# A minibinder for a DUF4440 domain-containing protein

The target is a DUF4440 domain-containing protein from Betaproteobacteria.

Target sequence: MSEPDDDFFRGLEQRRTRALVDRDLVLIERLHAPDYELLTPAGRAFSRERYLAEIAAGPFYAAWHHGPMRVRRSTTMAVVRYVAELGFPSGRTLRCWHTDSYELRGDVWQAVWSQATALPAADGER

Starting binder sequence: MKKLTIDDNFFIYLMKTGDDVWAFVRFEDKDEAFEFLAALEENGIPFKVEIFPNEDGGKKSVNLFIDIPEEDLEKFIEVLKKVIKKIERRRRRR

Predicted complex (target, then binder):
């Protein structure tokens, strides 16, 4: 009967993105559903297999910061939306709206869809 | 994932992540959260914690995201129950 509250999903998204930055492959695999898909700011789709392979191949993100997170949820699904500030190994940064949907898959909440929509970069930042 | 009731109004969430457990624990007061973290250290429970303050309506709750070995889960819960009982006793003395 009881479903997780909003702060659980805010924490889950923080946990997921830190795993991506730290390249904790075991945790990444547990938090991304078999049918996970990422839509990038360029409108390209990354399958779970491709995304995890890119993370495994080398440092992909250098930092991931979260603005205030809005959550919508039910007993088996949740969506988290916030402005992300991403840092890359090159020193580049990217601000984007980030929307992440989660589903309860067996006993584990897993990310199913992520979508990023780019925002203009702040002046003078690299 | 499992919702676990510790007290009438105190719940935690647990998710197994291989050999580890990820626990979500909320305290209504940051001093109480730090008291709990100190109790975990005093009891020799290895953990990694991420702290997320939540300022809501003038009252400051603290969300703890704690990663612990599954083998320490029973002791983790025992320590939490003791801390909550201690907090409740202090509140009743006011």
């Amino acid at each position: 009967m009881s479903e997780p509250d909003d702060d659980f999903f805010r924490g889950l998204e923080q946990r997921r993105t830190r795993a991506l930055v730290d390249r904790d492959l075991v945790l990444i695999e547990r938090l991304h559903a078999p049918d996970y898909e990422l839509l990038t700011p360029a409108g390209r789709a990354f399958s779970r297999e491709r995304y995890l392979a890119e993370i495994a191949a080398g440092p992909f993100y250098a930092a991931w910061h979260h603005g205030p997170m809005r959550v919508r949820r039910s007993t088996t699904m949740a969506v988290v939306r916030y402005v992300a500030e991403l840092g890359f190994p090159s020193g580049r940064t990217l601000r984007c709206w980030h929307t992440d949907s989660y589903e309860l898959r067996g006993d584990v909440w897993q990310a199913v869809w992520s979508q990023a929509t780019a925002l203009p970069a702040a002046d003078g930042e690299r | 994932m499992k919702k676990l009731t510790i007290d009438d109004n105190f719940f935690i969430y647990l998710m197994k992540t291989g050999d580890d457990v990820w626990a979500f624990v909320r305290f209504e007061d940051k001093d109480e959260a730090f008291e709990f973290l100190a109790a975990l250290e005093e009891n020799g429970i290895p953990f990694k914690v991420e702290i997320f303050p939540n300022e809501d309506g003038g009252k400051k709750s603290v969300n703890l995201f704690i990663d612990i070995p599954e083998e320490d889960l029973e002791k983790f819960i025992e320590v939490l129950k003791k801390v909550i009982k201690k907090i409740e006793r202090r509140r009743r003395r006011r």

All structures and outcomes here are predictions from a model, and none has been checked in the laboratory.

## The binder's sheet against the target's first helix

The first variant makes the replacement D67→H in the starting binder, our reference until a variant outperforms it. Binder D67 forms a salt bridge with target R15. The change is expected to hurt. The model cannot place this variant reliably, but a mostly neutral histidine is probably a poor substitute for a carboxylate beside arginine.

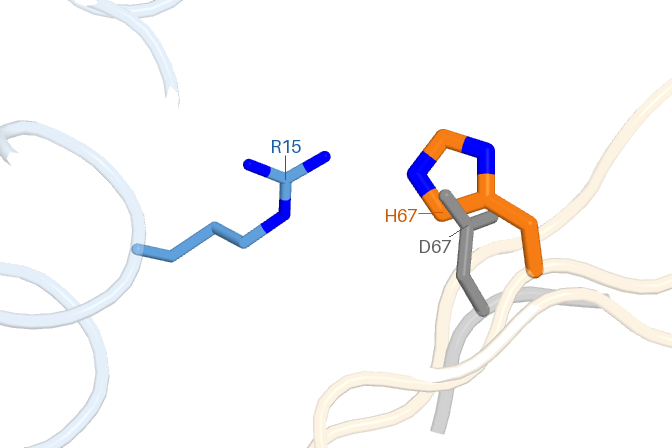
D67→H beside target R15, with the old side chain in gray, the new one in orange and target residues in blue. The close-ups each come from a single predicted structure, whose polar contacts are dashed; some don't hold up in repeat predictions, and the text doesn't count them.

F65→N alters a ring on the same strand that rests on target G11. This variant is predicted to bind more weakly, and its docking is uncertain. Glycine has no side chain and leaves a flat patch on a helix, which a ring likely covers better than a small polar amide.

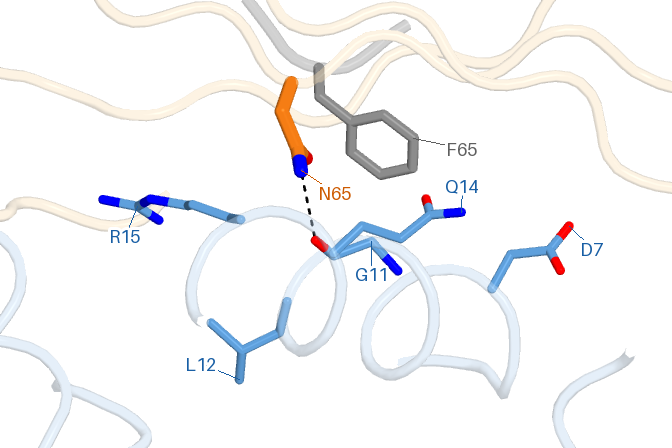
F65→N with target D7, G11, L12, Q14 and R15.

Binder F24 lies against target D7 and F8. With F24→E, the design is far inferior by the score, and no dependable complex emerges. The likely cost is twofold: aromatic packing disappears, and a negative charge arrives beside an aspartate.

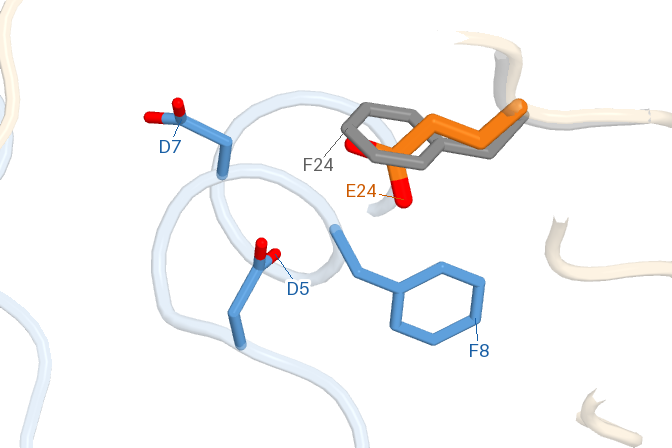
F24→E near target D5, D7 and F8, with the variant laid onto the earlier design's pose.

R26→Y replaces the binder arginine that pairs with target D5 and D7. Predicted binding weakens, and the binder's position becomes unclear. Tyrosine can donate a hydrogen bond, but it cannot offset the charge of this acidic patch, which may explain the loss.

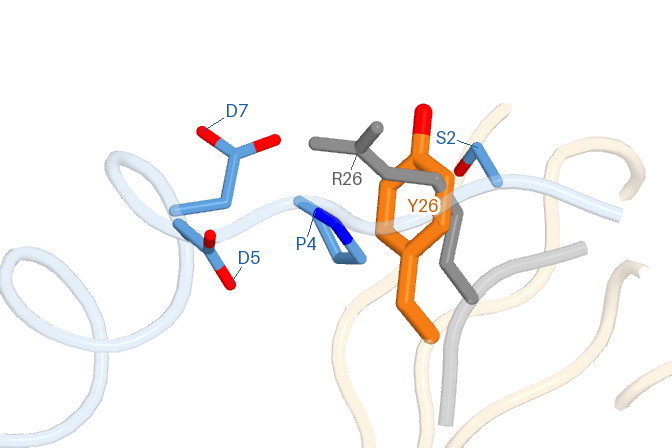
R26→Y with target S2, P4, D5 and D7.

## The binder's N-terminus and the surroundings of target D7

Binder M1 touches target P4, F8 and W109, while its backbone hydrogen-bonds to target D107. M1→V leaves the score essentially unchanged, so the reference stays. Valine keeps the D107 bonds and the W109 contact, and binder F65 gains contact with target L12. Methionine's longer reach appears dispensable.

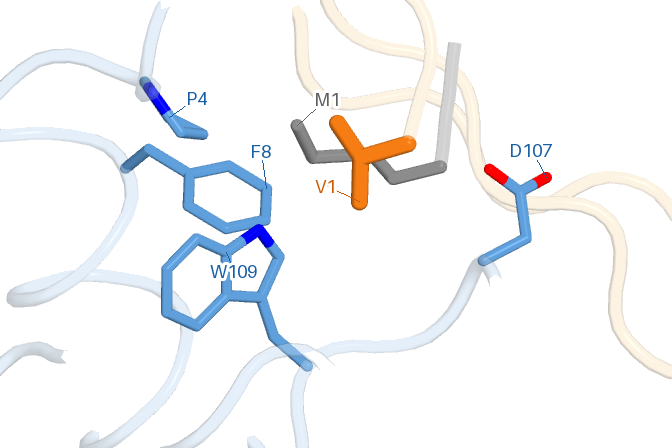
M1→V with target P4, F8, D107 and W109.

The next variant combines K3→L and D67→K. In the reference, K3 hydrogen-bonds to target S2 and D67 pairs with target R15. Together the replacements are expected to hurt, and the model finds no convincing arrangement. Lysine facing R15 would turn attraction into repulsion, consistent with the histidine result, but the effect of K3→L cannot be separated out.

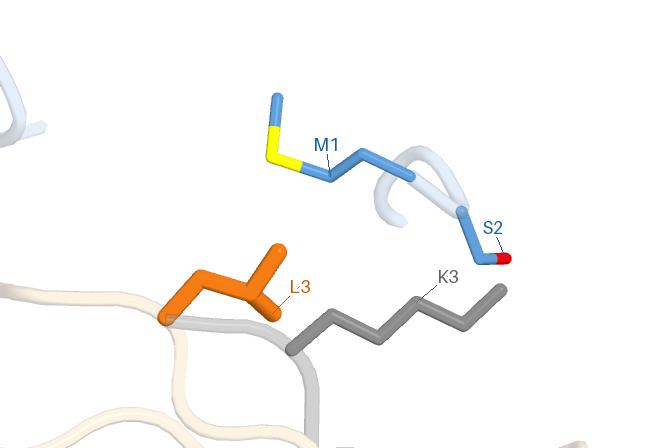
K3→L near target M1 and S2.

N63→E changes a binder residue that only grazes target D7. The variant is inferior by the score and cannot be positioned with confidence. Repulsion from D7 is conceivable, though so faint a contact explains little.

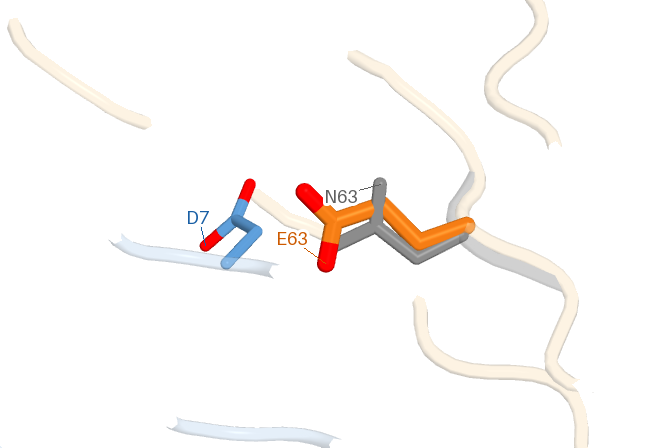
N63→E near target D7, with the variant laid onto the earlier design's pose.

N63→T puts a neutral, branched side chain at the same spot beside target D7. It too is predicted to bind more weakly, again without a trustworthy pose. Charge therefore cannot account for both results. Asparagine may fit the local geometry in a way the contacts do not reveal.

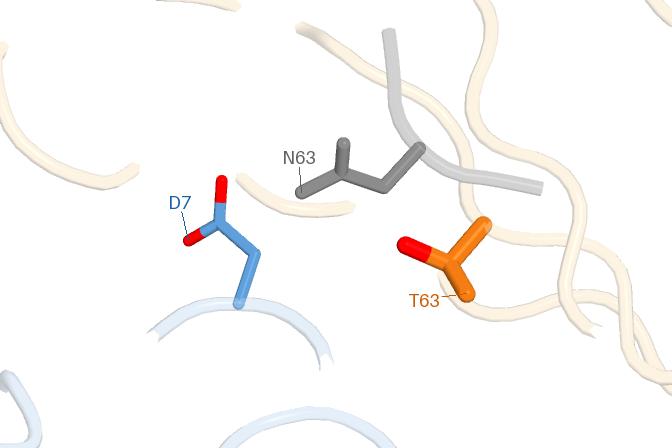
N63→T near target D7.

## The nonpolar face around target F8 and V108

Binder M15 sits against target V108. M15→L makes no appreciable difference to the score and is not kept. The binder shifts, bringing leucine against target L27, R30 and L31. Its N-terminal residues gain backbone hydrogen bonds to target D107 and W109 and a salt bridge to E3, while binder F24 and R26 lose hold of target D7. The gains and losses seem to cancel.

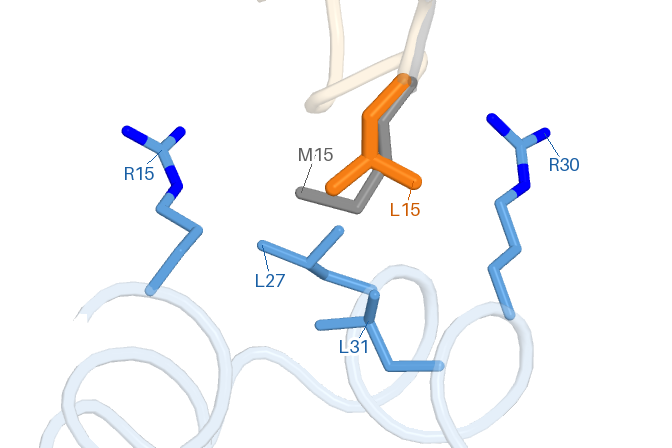
M15→L with target R15, L27, R30 and L31, with the old binder laid onto the new pose.

F24→D returns to the binder ring covering target D7 and F8, this time with a shorter acid. The replacement is expected to hurt badly, and the docking is again unresolved. Both acids fare poorly here, suggesting that the site needs nonpolar packing, rejects negative charge, or both.

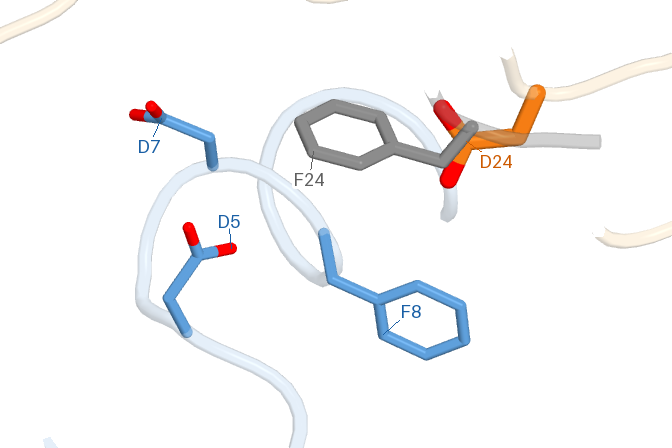
F24→D near target D5, D7 and F8.

M1→R comes together with K48→R. Binder M1 contacts target P4, F8, W109 and D107, whereas K48 has no consistent partner. Predicted binding is about the same, and neither replacement is retained. R1 keeps only the packing on W109, and R48 just brushes target D24. As with valine, position 1 looks tolerant.

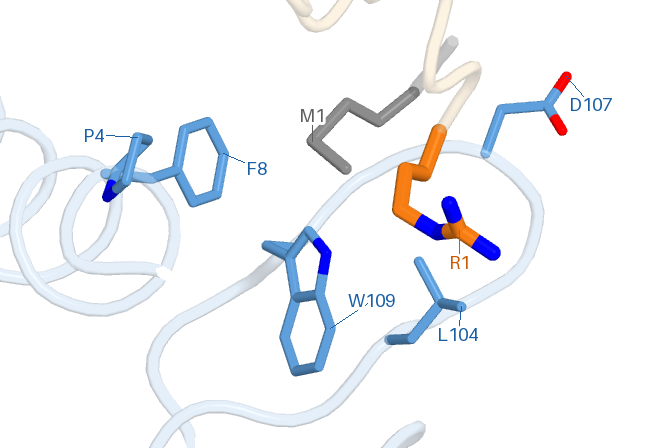
M1→R with target P4, F8, L104, D107 and W109.

Y13→F and T17→I are made together on the binder's second strand, where Y13 meets target P4 and F8, and T17 meets target R30. The variant is superior by the score and becomes the reference. In a shifted pose, F13 lies against target E3 and P4, and I17 against R30 and V108. Binder M15, W22 and F52 also gain contacts with target W109, L27 and G11, respectively. Both replacements remove a hydroxyl, which may make this face easier to bury, but neither can be credited alone.

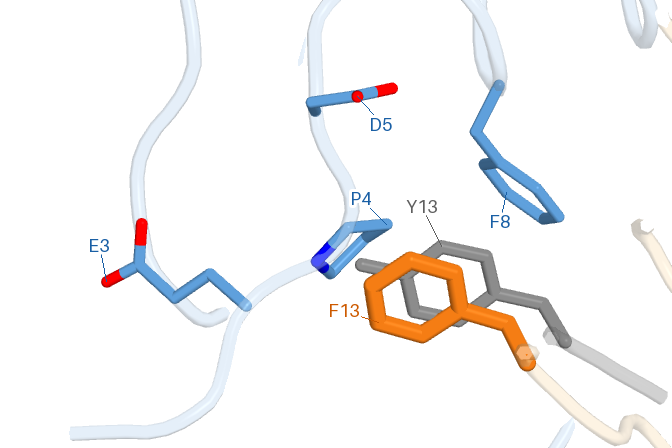
Y13→F with target E3, P4, D5 and F8.

## The edge near target R10

Binder D56 forms a salt bridge with target R10 but also sits close to the like charge of target D7. D56→Y is predicted to bind more tightly and is carried forward. The ring settles against target R10, P68 and M69. Binder P53 gains a backbone hydrogen bond to target Q14, and binder N54 bonds to target D7, although the recent contacts with target E3, W109 and G11 lapse. Relieving repulsion while adding packing probably outweighs the lost salt bridge.

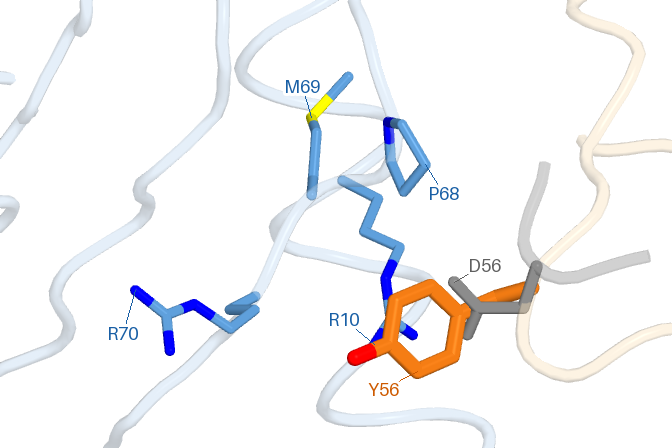
D56→Y with target R10, P68, M69 and R70.

## The binder's second and third strands

L14→N changes a binder residue in only glancing contact with target D107. By the score, the result is far inferior. Asparagine touches D107 just as lightly, so the interface offers no explanation. Leucine may instead support the binder's own fold.

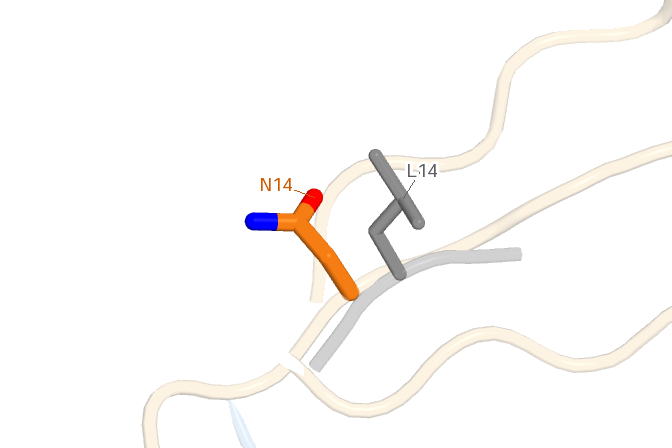
L14→N, with no target residue close enough to be drawn.

Binder F11 has no lasting contact with the target, and the replacement here is F11→H. This is expected to hurt. Histidine finds no steady partner either, so the cause is probably indirect, perhaps poorer packing within the binder.

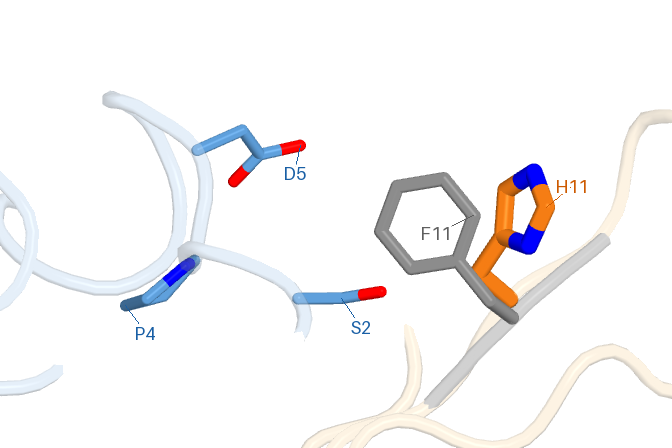
F11→H with target S2, P4 and D5.

W22→S swaps a large ring, which in the current reference presses on target R15 and L31, for a small polar group. The variant is predicted to bind much more tightly and becomes the new reference. Serine hydrogen-bonds to R15. Elsewhere, binder K3 gains a salt bridge with target D5, and binder K16 makes a backbone hydrogen bond with target D107, while binder M15 eases away from target F8. Tryptophan may have been crowding the interface, a reminder that a residue can make contacts and still be a liability.

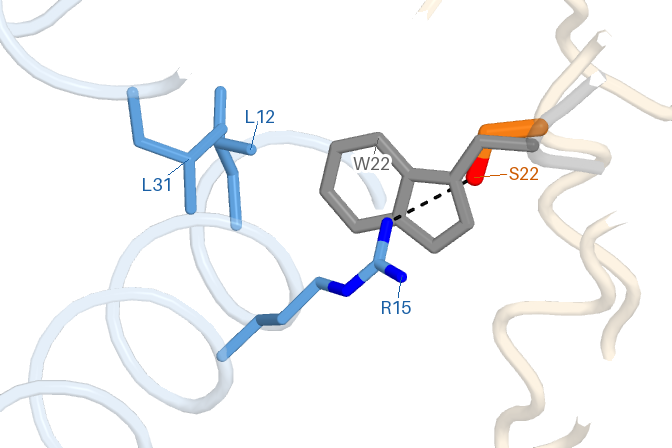
W22→S with target L12, R15 and L31.

Binder M15 now lightly touches target F8, L12, L31, D107, V108 and W109. With M15→Q, predicted binding is weaker, so methionine stays. Glutamine packs against F8 and hydrogen-bonds to the W109 backbone, and binder Y56 reaches target R70. However, binder K16 loses its contacts with target D107, and K3 no longer packs on target D5. Since leucine was tolerated in the starting design, this largely greasy site probably prefers a nonpolar side chain.

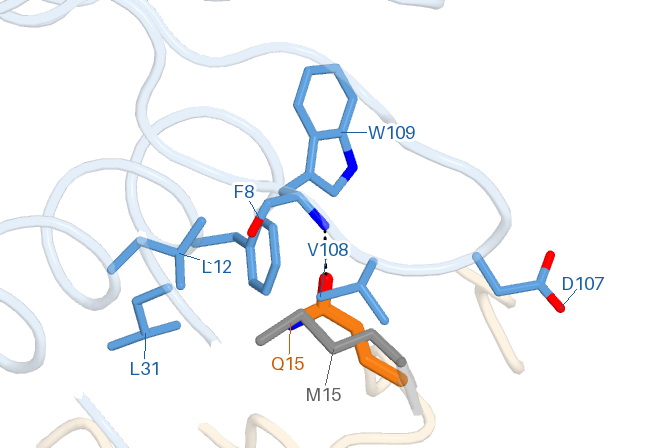
M15→Q with target F8, L12, L31, D107, V108 and W109.

R26→K keeps the positive charge of a binder residue that now lies along target M1, P4 and D7, pairs with D7 and hydrogen-bonds to the S2 backbone. The variant is inferior by the score and is set aside. Lysine preserves only the D7 salt bridge, and binder K3 and K59 lose their contacts with target D5 and M1, respectively. Together with the tyrosine result, this suggests that the site uses both arginine's charge and its broad, hydrogen-bonding guanidinium group.

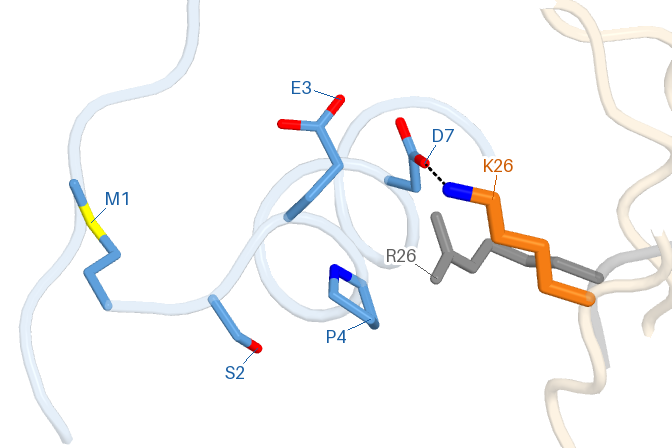
R26→K with target M1, S2, E3, P4 and D7.

## The interface as a whole

The best design carries Y13→F, T17→I, W22→S and D56→Y. It is predicted to bind much more tightly than the starting binder, and its interface is modelled with confidence.

Final binder sequence: MKKLTIDDNFFIFLMKIGDDVSAFVRFEDKDEAFEFLAALEENGIPFKVEIFPNEYGGKKSVNLFIDIPEEDLEKFIEVLKKVIKKIERRRRRR

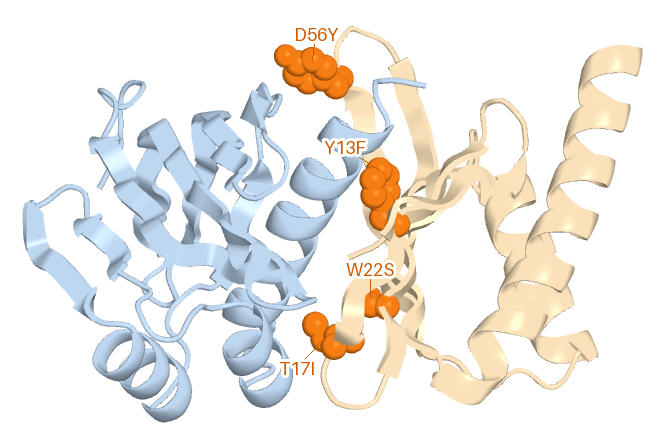
The final complex, with the target in pale blue, the binder in pale orange and the side chains that differ from the start as orange spheres.

The predictions favor a binder sheet that covers the target's first helix with aromatic rings: F24 on target D7 and F8, F65 over G11, and Y56 against R10, P68 and M69. Binder F13 and I17, supported only as a pair, extend the nonpolar face to target P4 and to L27, R30 and L31. Position 15 does best with methionine or leucine.

Around this packing, they favor complementary polar groups. Arginine at binder position 26 suits target D7, while aspartate at 67 and a small serine at 22 suit target R15. Binder E50 also pairs with target R15 and R18, and F52 rests against that helix, though neither was varied.

The models disfavor acids near target D7, especially at binder position 24, as well as loss of the acid at 67 and a bulky tryptophan at 22. Binder position 1 appears flexible, whereas F11, L14 and N63 are best preserved even though they have little or no contact with the target.